# Editing a nanobody against a firefly DUF4806 protein

The starting design is a 126-residue nanobody modelled against a DUF4806 domain-containing protein from Photinus pyralis. Its CDR3 loop lies against target residues K36 to S40 and also reaches M1, L5, F14, Y18 and Q103. CDR1 rests on target L11 and F14, while CDR2 meets target Q4.

Target sequence, possibly one domain of the protein: MERQLTENPDLKKFMVSYCSSFGGHKVDEVTKIILKKLLSNKLAGNYSWLGAKKKMSFSGLQIAEVILSAVKRNKSLVGATEKDVIDSIKNWLRHAAARYSNQCKKNQNQEIQ

Starting binder: QVQLVESGGGLVQAGGSLRLSCAASGRTYLASVRGWFRQAPGKEREIVGAINWYDGDTYYADSVRGRVTISRDYAQNTVYLQMNSLKPEDTAVYYCAATPGFNVDGFGDEDDVDYWGQGTQVTVSS

This is the structural model for those sequences.
Amino acid sequence: MERQLTENPDLKKFMVSYCSSFGGHKVDEVTKIILKKLLSNKLAGNYSWLGAKKKMSFSGLQIAEVILSAVKRNKSLVGATEKDVIDSIKNWLRHAAARYSNQCKKNQNQEIQ
Amino acid sequence: QVQLVESGGGLVQAGGSLRLSCAASGRTYLASVRGWFRQAPGKEREIVGAINWYDGDTYYADSVRGRVTISRDYAQNTVYLQMNSLKPEDTAVYYCAATPGFNVDGFGDEDDVDYWGQGTQVTVSS
């Protein structure tokens, strides 16, 4: 994923434009839609924004630049700030492990009758 | 724009095997997640499985887990669906599907699909 965005500038430009077209009424809502498109809950659990507590840093990734650029270009989100997007990313990453645990429990429960 | 063309459908006996192919053309770097949906008569279209074209990560629906394998051929820009131990309830039109992105788990709803193939019929006889 990071390698593909680094090595293919056309893909990166496309992903910014593509993600900028998602509908939504709030920065948090649109940011989460983009994040779900780009990362699984399992992978997201390995990151924090700055890499605290033995996690990898998200802020330096090409994905982070794609998200920030896409929300900035989204015409449905009047008054959105970079801080609003970063706060949404931080919150989404913080809860990724819990979302992954719930995902695993849901899959097990679907087999119970 | 991405075009997807399925092949390999047909009639097969229960317990048999079949391999479907999906060749991608056009701006195929946009088909970074590829997969298969199916629609049985009188039912809604459902996910069968998906693959991340770049890292090979896969997802399979519970209804087919252990019986199907999704693989890719970089040279032919093609993904395959290998289906084994086929049952009559596997009878459906199978659709190749693709979307930009990198998360195979987010490909579980037909509304998340950007590019569709035309479909290929698989019929499993008793």
């Amino acid at each position: 994923m990071e390698r593909q965005l680094t090595e293919n500038p056309d893909l990166k430009k496309f992903m910014v434009s593509y993600c900028s077209s998602f509908g939504g009424h709030k920065v948090d809502e649109v940011t989460k839609i983009i994040l779900k498109k780009l990362l699984s809950n399992k992978l997201a659990g390995n990151y924090s924004w700055l890499g605290a507590k033995k996690k990898m840093s998200f802020s330096g990734l090409q994905i982070a630049e794609v998200i920030l650029s896409a929300v900035k270009r989204n015409k449905s989100l009047v008054g959105a700030t970079e801080k609003d997007v970063i706060d949404s990313i931080k919150n989404w990453l913080r809860h990724a492990a819990a979302r992954y645990s719930n995902q695993c429990k849901k899959n097990q429960n679907q087999e119970i009758q | 724009q991405v075009q997807l063309v399925e092949s390999g459908g047909g009639l097969v006996q229960a317990g048999g095997s079949l391999r479907l192919s999906c060749a991608a053309s056009g701006r195929t770097y946009l088909a970074s997640v590829r997969g298969w949906f199916r629609q049985a008569p009188g039912k809604e279209r459902e996910i069968v499985g998906a693959i991340n074209w770049y890292d090979g990560d896969t997802y399979y629906a519970d209804s087919v887990r252990g019986r199907v394998t999704i693989s890719r051929d970089y040279a032919q820009n093609t993904v395959y669906l290998q289906m084994n131990s086929l049952k009559p309830e596997d009878t459906a039109v199978y659709y190749c599907a693709a979307t930009p992105g990198f998360n195979v788990d987010g490909f579980g709803d037909e509304d998340d699909v950007d590019y569709w193939g035309q479909g290929t019929q698989v019929t499993v006889s008793s």

Numbering runs sequentially along each chain, without an antibody scheme. All structures and the effects of all edits are computed, not measured. Each trial edits the binder in the running best, initially the starting design, and is compared with it.

## Trial 1: F102L and D105P

Q: In CDR3, F102 nestles among target M1, L5 and L38, and D105 hydrogen-bonds to target Q103. What happens with leucine and proline, respectively?

A: The pair is predicted to be severely damaging, and the binder has no reliable placement. Leucine may underfill the hydrophobic site, or proline may distort the loop, but their effects cannot be separated.

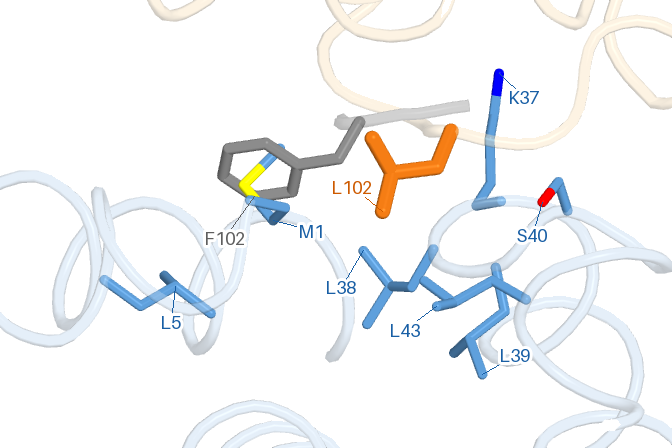
F102L near target M1, L5 and L38, with the old side chain gray, the new one orange and target residues blue. The close-ups each come from a single predicted structure, whose polar contacts are dashed; the description keeps to bonds found in a majority of the models.

## Trial 2: Y29I

Q: Y29 in CDR1 leans on target L11. How does isoleucine compare?

A: Predicted affinity rises sharply, and Y29I is carried forward. I29 touches both L11 and F14 of the target, so a compact, branched hydrocarbon probably suits this greasy helix face. Binder Y54 and D55 also gain contact with target M1.

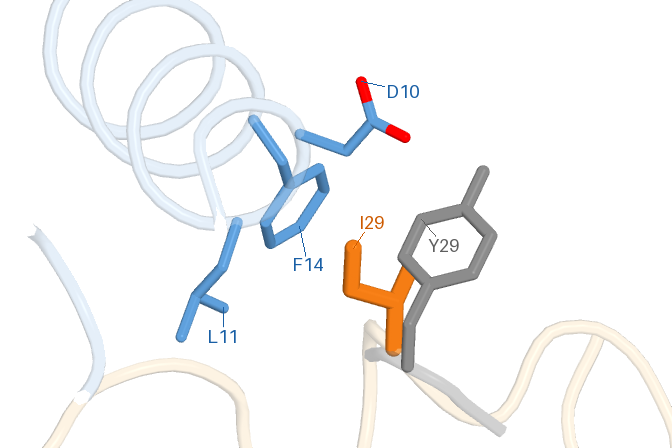
Y29I near target L11 and F14, with the old binder laid onto the new pose.

## Trial 3: Y54F and T99V

Q: Y54 in CDR2 covers target M1, Q4 and L11, and T99 in CDR3 hydrogen-bonds to target K37. What if both lose their hydroxyls?

A: The variant is a much poorer predicted binder. F54 retains only target Q4, and V99, unable to form a side-chain hydrogen bond, leaves the interface. Either loss could be responsible.

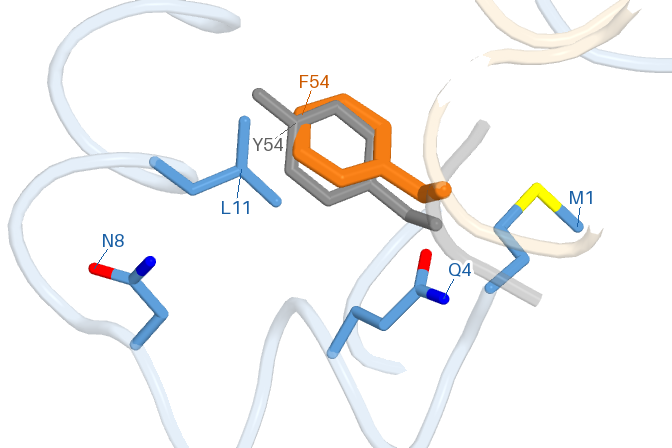
Y54F beside target M1, Q4 and L11.

## Trial 4: D105E

Q: D105 now only grazes target S40 and Q103. What does a longer acid do?

A: It is predicted to be advantageous and joins the running best. E105 lies against target S40 and hydrogen-bonds to Q103, suggesting that the extra methylene brings the carboxylate within reach.

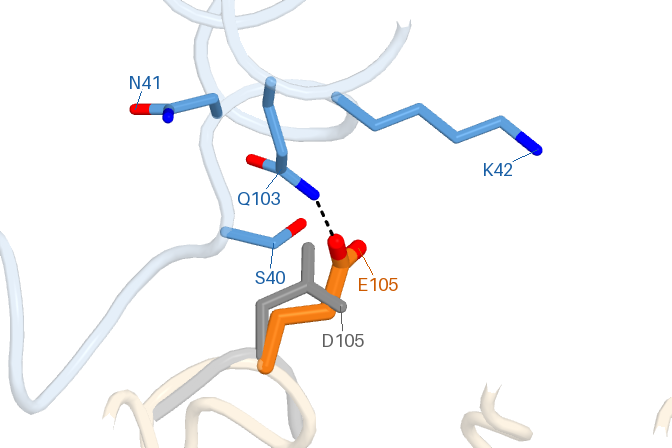
D105E with target S40 and Q103.

## Trial 5: E105N

Q: Can asparagine stand in for E105, which engages target S40 and Q103?

A: Predicted affinity falls steeply. N105 merely brushes target S40, and the bond to Q103 disappears. Shorter reach and lost charge may both contribute.

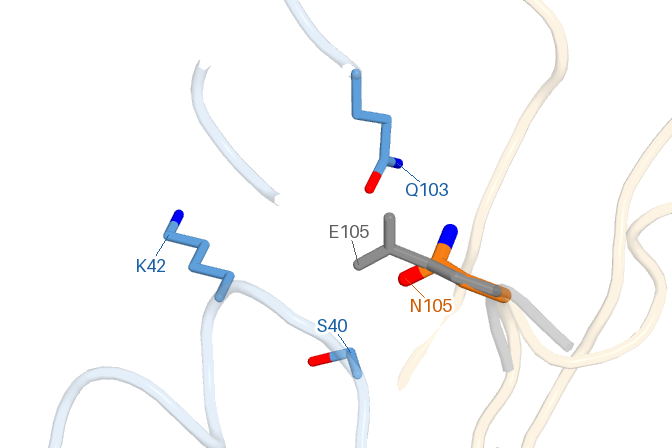
E105N near target S40, K42 and Q103.

## Trial 6: R34M

Q: R34 in CDR1 makes no lasting contact with the target. What follows from substituting methionine?

A: The edit is predicted to be strongly deleterious. M34 also stays clear of the target, while binder Y54 and D55 lose target M1. Arginine may support the loops from within, though direct contacts do not explain the result.

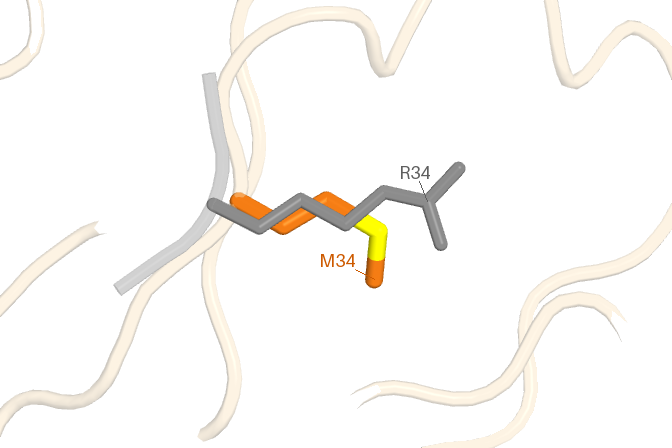
R34M, with no target residue close enough to draw.

## Trial 7: Y54K

Q: The ring of Y54 spans target M1, Q4 and L11. How does lysine fare there?

A: This is a far poorer predicted binder. K54 keeps only target Q4, and binder F102 loses target L11 and I63. A flexible, charged chain seems unable to replace a broad ring on this largely nonpolar patch.

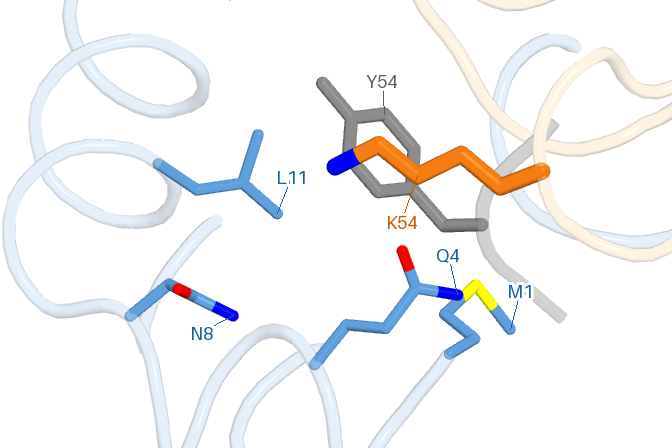
Y54K facing target M1, Q4 and L11.

## Trial 8: Y59Q

Q: Y59 in CDR2 has no persistent partner on the target. What is the effect of glutamine?

A: A large drop in affinity is predicted. Q59 finds no partner either, while binder I29 loses target F14 and Y54 loses target M1. The cause is unclear, but may involve loop positioning.

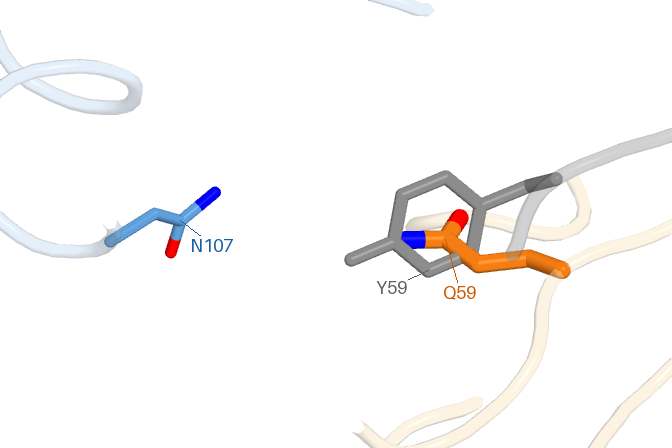
Y59Q with target N107.

## Trial 9: N103W

Q: N103 in CDR3 hydrogen-bonds to the target backbone at K36, L39 and S40. How does tryptophan behave here?

A: It is predicted to be highly damaging, leaving no dependable model of the complex. Asparagine's small amide can both donate and accept hydrogen bonds, an arrangement that a bulky indole probably cannot reproduce.

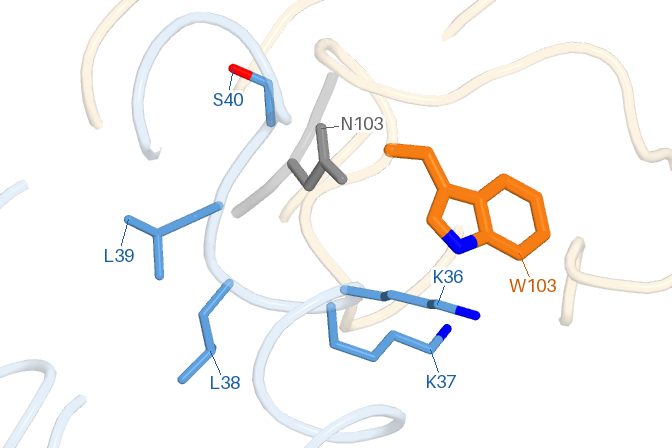
N103W by target K36 to S40, with the variant laid onto the earlier design's pose.

## Trial 10: G106L and G108F

Q: Neither G106 nor G108 in CDR3 holds a contact with the target. What do leucine and phenylalanine bring?

A: Together they are predicted to be beneficial, and both are kept. L106 rests against target K36 and K37, F108 meets target Q103, and binder E105 now bonds to the backbone of target N41 and K42. Lysine and glutamine have hydrocarbon stems that nonpolar groups can cover, which may explain the gain, though neither edit can be credited alone.

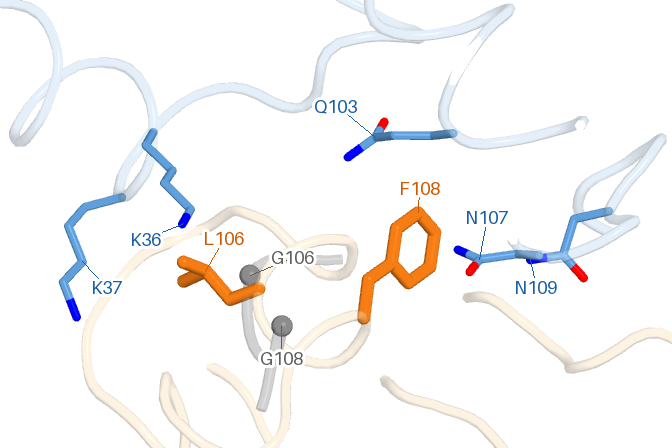
G106L and G108F with target K36, K37 and Q103.

## Trial 11: L30G and V33A

Q: In CDR1, L30 touches target F14, while V33 stays off the interface. What if both shrink?

A: Predicted affinity falls. G30 only skims target F14, and A33 remains out of contact. Lost hydrophobic cover is a plausible cause, although V33A may contribute.

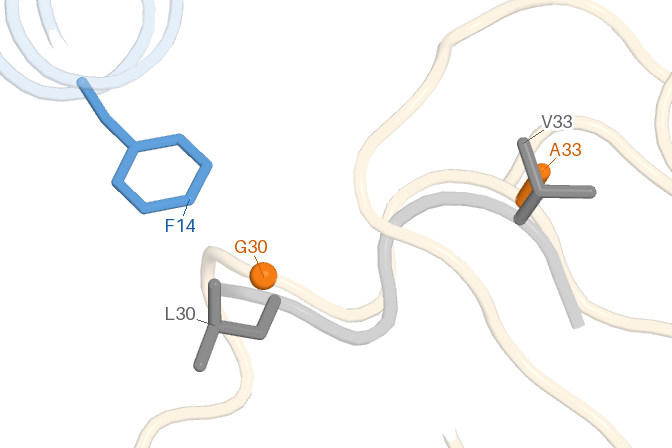
L30G and V33A with target F14.

## Trial 12: Y54F and N103R

Q: Y54 lies across target M1, Q4 and L11, and N103 bonds to the backbone of target K36 and L39. How do phenylalanine and arginine do in their places?

A: The combination is predicted to be very deleterious and yields no trustworthy pose. Arginine may be too long for the backbone site and sits near target lysines, but Y54F could share the blame.

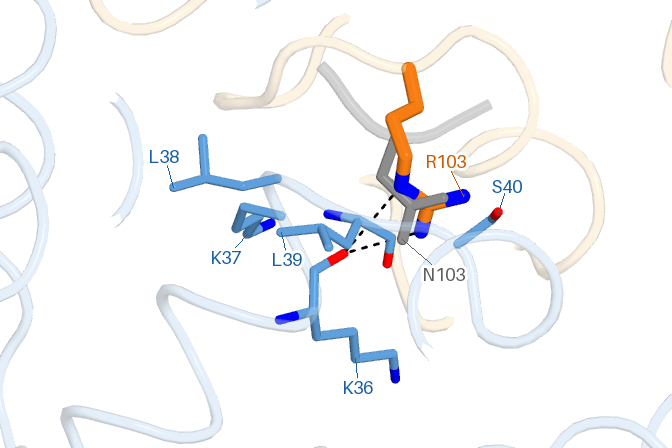
N103R alongside target K36 to S40.

## Trial 13: L106Y

Q: L106 lies along target K36 and K37. How does an aromatic side chain compare?

A: Tyrosine gives a poorer predicted binder. Y106 touches the same lysines, but binder E105 loses target N41. The larger ring may nudge the neighboring stretch of loop.

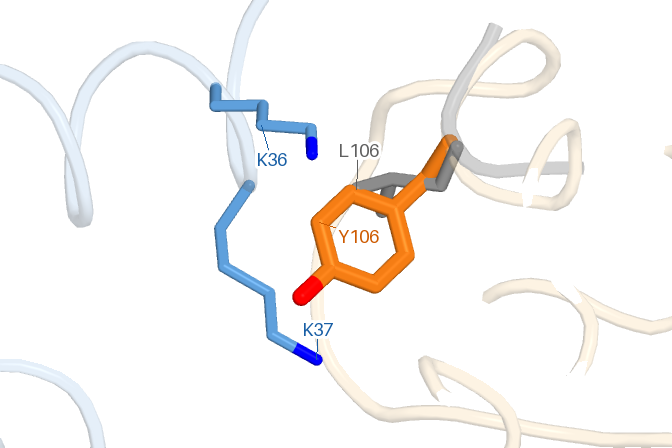
L106Y against target K36 and K37.

## Trial 14: Y54P

Q: What does proline do in place of Y54, which contacts target M1, Q4 and L11?

A: Predicted affinity drops heavily. P54 touches target Q4 and forms a backbone hydrogen bond with it, but misses M1 and L11. Binder F102 also loses target L5 and I63. As with lysine, the tyrosine's broad coverage appears to be missed.

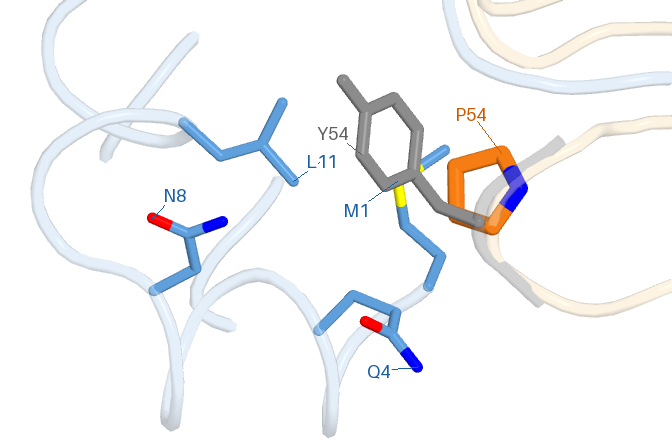
Y54P near target M1, Q4 and L11.

## Trial 15: G101L and N103S

Q: G101 in CDR3 lightly touches target M15 and K37, and N103 bonds to the backbone of target K36 and L39. What comes of enlarging the first and shortening the second?

A: The edits are predicted to be severely damaging, and the binder's position becomes uncertain. Leucine may crowd the loop, or serine may fall short of the target backbone.

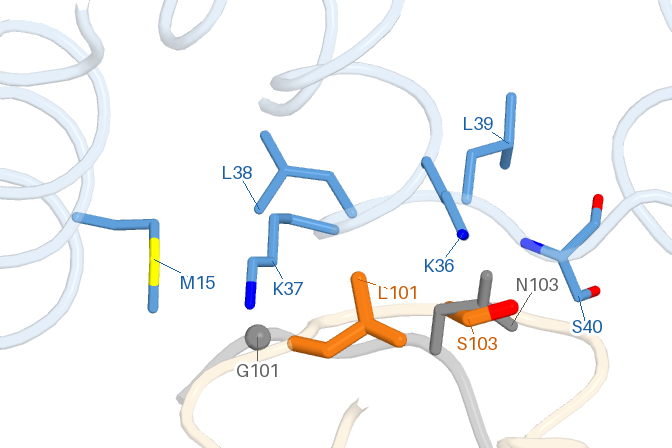
G101L and N103S near target M15 and K36 to S40, with the variant laid onto the earlier design's pose.

## Trial 16: L106I

Q: L106 covers target K36 and K37. What changes with its isomer, isoleucine?

A: The swap is predicted to be neutral, so leucine stays. I106 touches only K36 on the target, and binder E105 trades contacts with target N41 and K42 for a bond to Q103. A medium-sized aliphatic group seems sufficient.

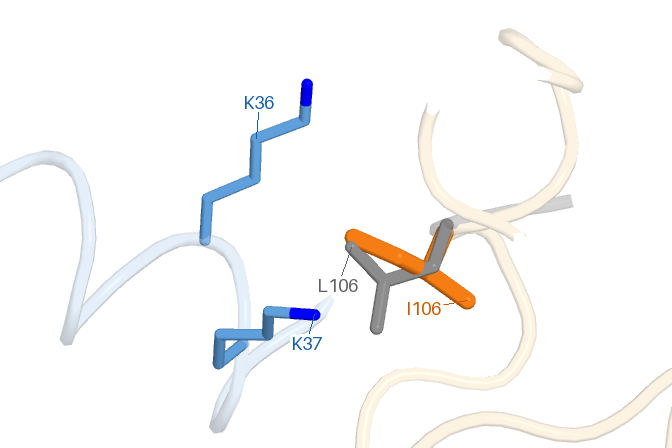
L106I beside target K36 and K37.

## Trial 17: N52Y

Q: N52 in CDR2 sits just within reach of target M1. What does tyrosine do there?

A: The result is a much poorer predicted binder. Y52 hydrogen-bonds to target Q4, but binder Y54 and D55 lose target M1. The added bulk probably displaces contacts worth more than the new bond.

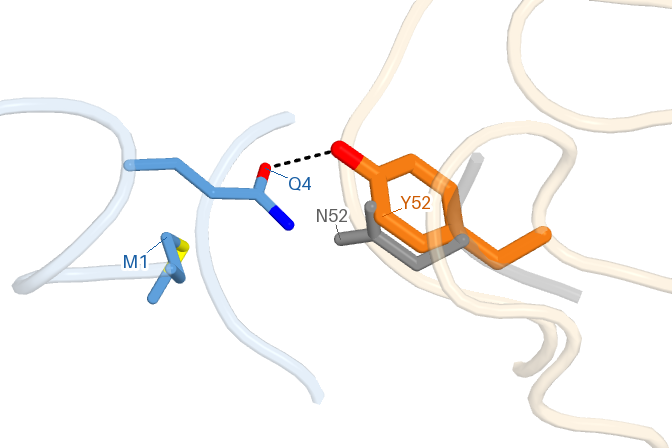
N52Y with target M1 and Q4.

## Trial 18: I29F and F108G

Q: I29 sits against target L11 and F14, and F108 against target Q103. What happens when the first gains a ring and the second loses one?

A: Predicted affinity falls sharply, and no credible pose emerges. A ring at 29 may fit poorly, as the earlier tyrosine suggests, but removing F108 could matter too.

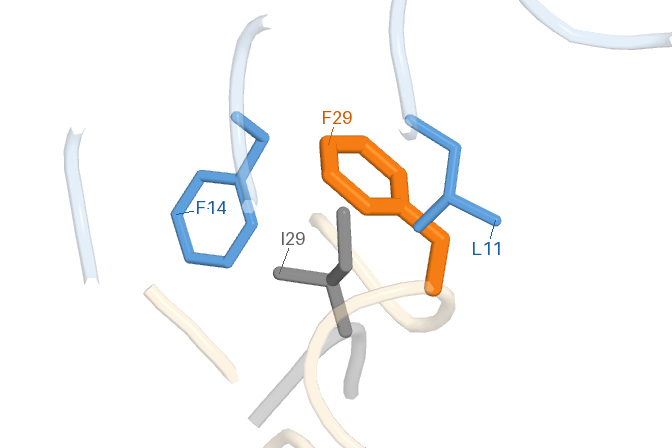
I29F by target L11 and F14.

## The final design

The overall best comes from trial 10 and carries Y29I, D105E, G106L and G108F. It is a far better predicted binder than the start, with a confidently modelled interface.

Final binder: QVQLVESGGGLVQAGGSLRLSCAASGRTILASVRGWFRQAPGKEREIVGAINWYDGDTYYADSVRGRVTISRDYAQNTVYLQMNSLKPEDTAVYYCAATPGFNVELFFDEDDVDYWGQGTQVTVSS

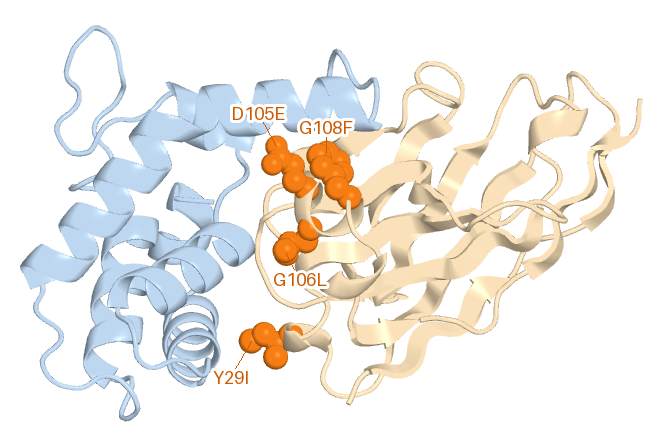
The final complex, with the target pale blue, the binder pale orange and side chains that differ from the start as orange spheres.

## What this target wants

The predictions favor nonpolar cover for the target's N-terminal region. That means isoleucine at binder position 29 against target L11 and F14, and tyrosine at 54 across target M1, Q4 and L11. Binder F102 fills a site formed by target M1, L5, L11, M15, L38 and I63, and L30 adds cover on target F14, though neither was edited alone.

Along target K36 to K42, the models favor hydrogen bonds to the backbone, supplied by a compact asparagine at binder position 103 and a long-reaching glutamate at 105. They prefer leucine or isoleucine to tyrosine at 106, beside the target's lysines. F108 against target Q103 is favored in combination with L106.

The predictions argue against replacing N103 or Y54, shortening E105, or adding a ring at 52. They also favor retaining binder R34 and Y59, since a residue without a lasting target contact is not necessarily free to change.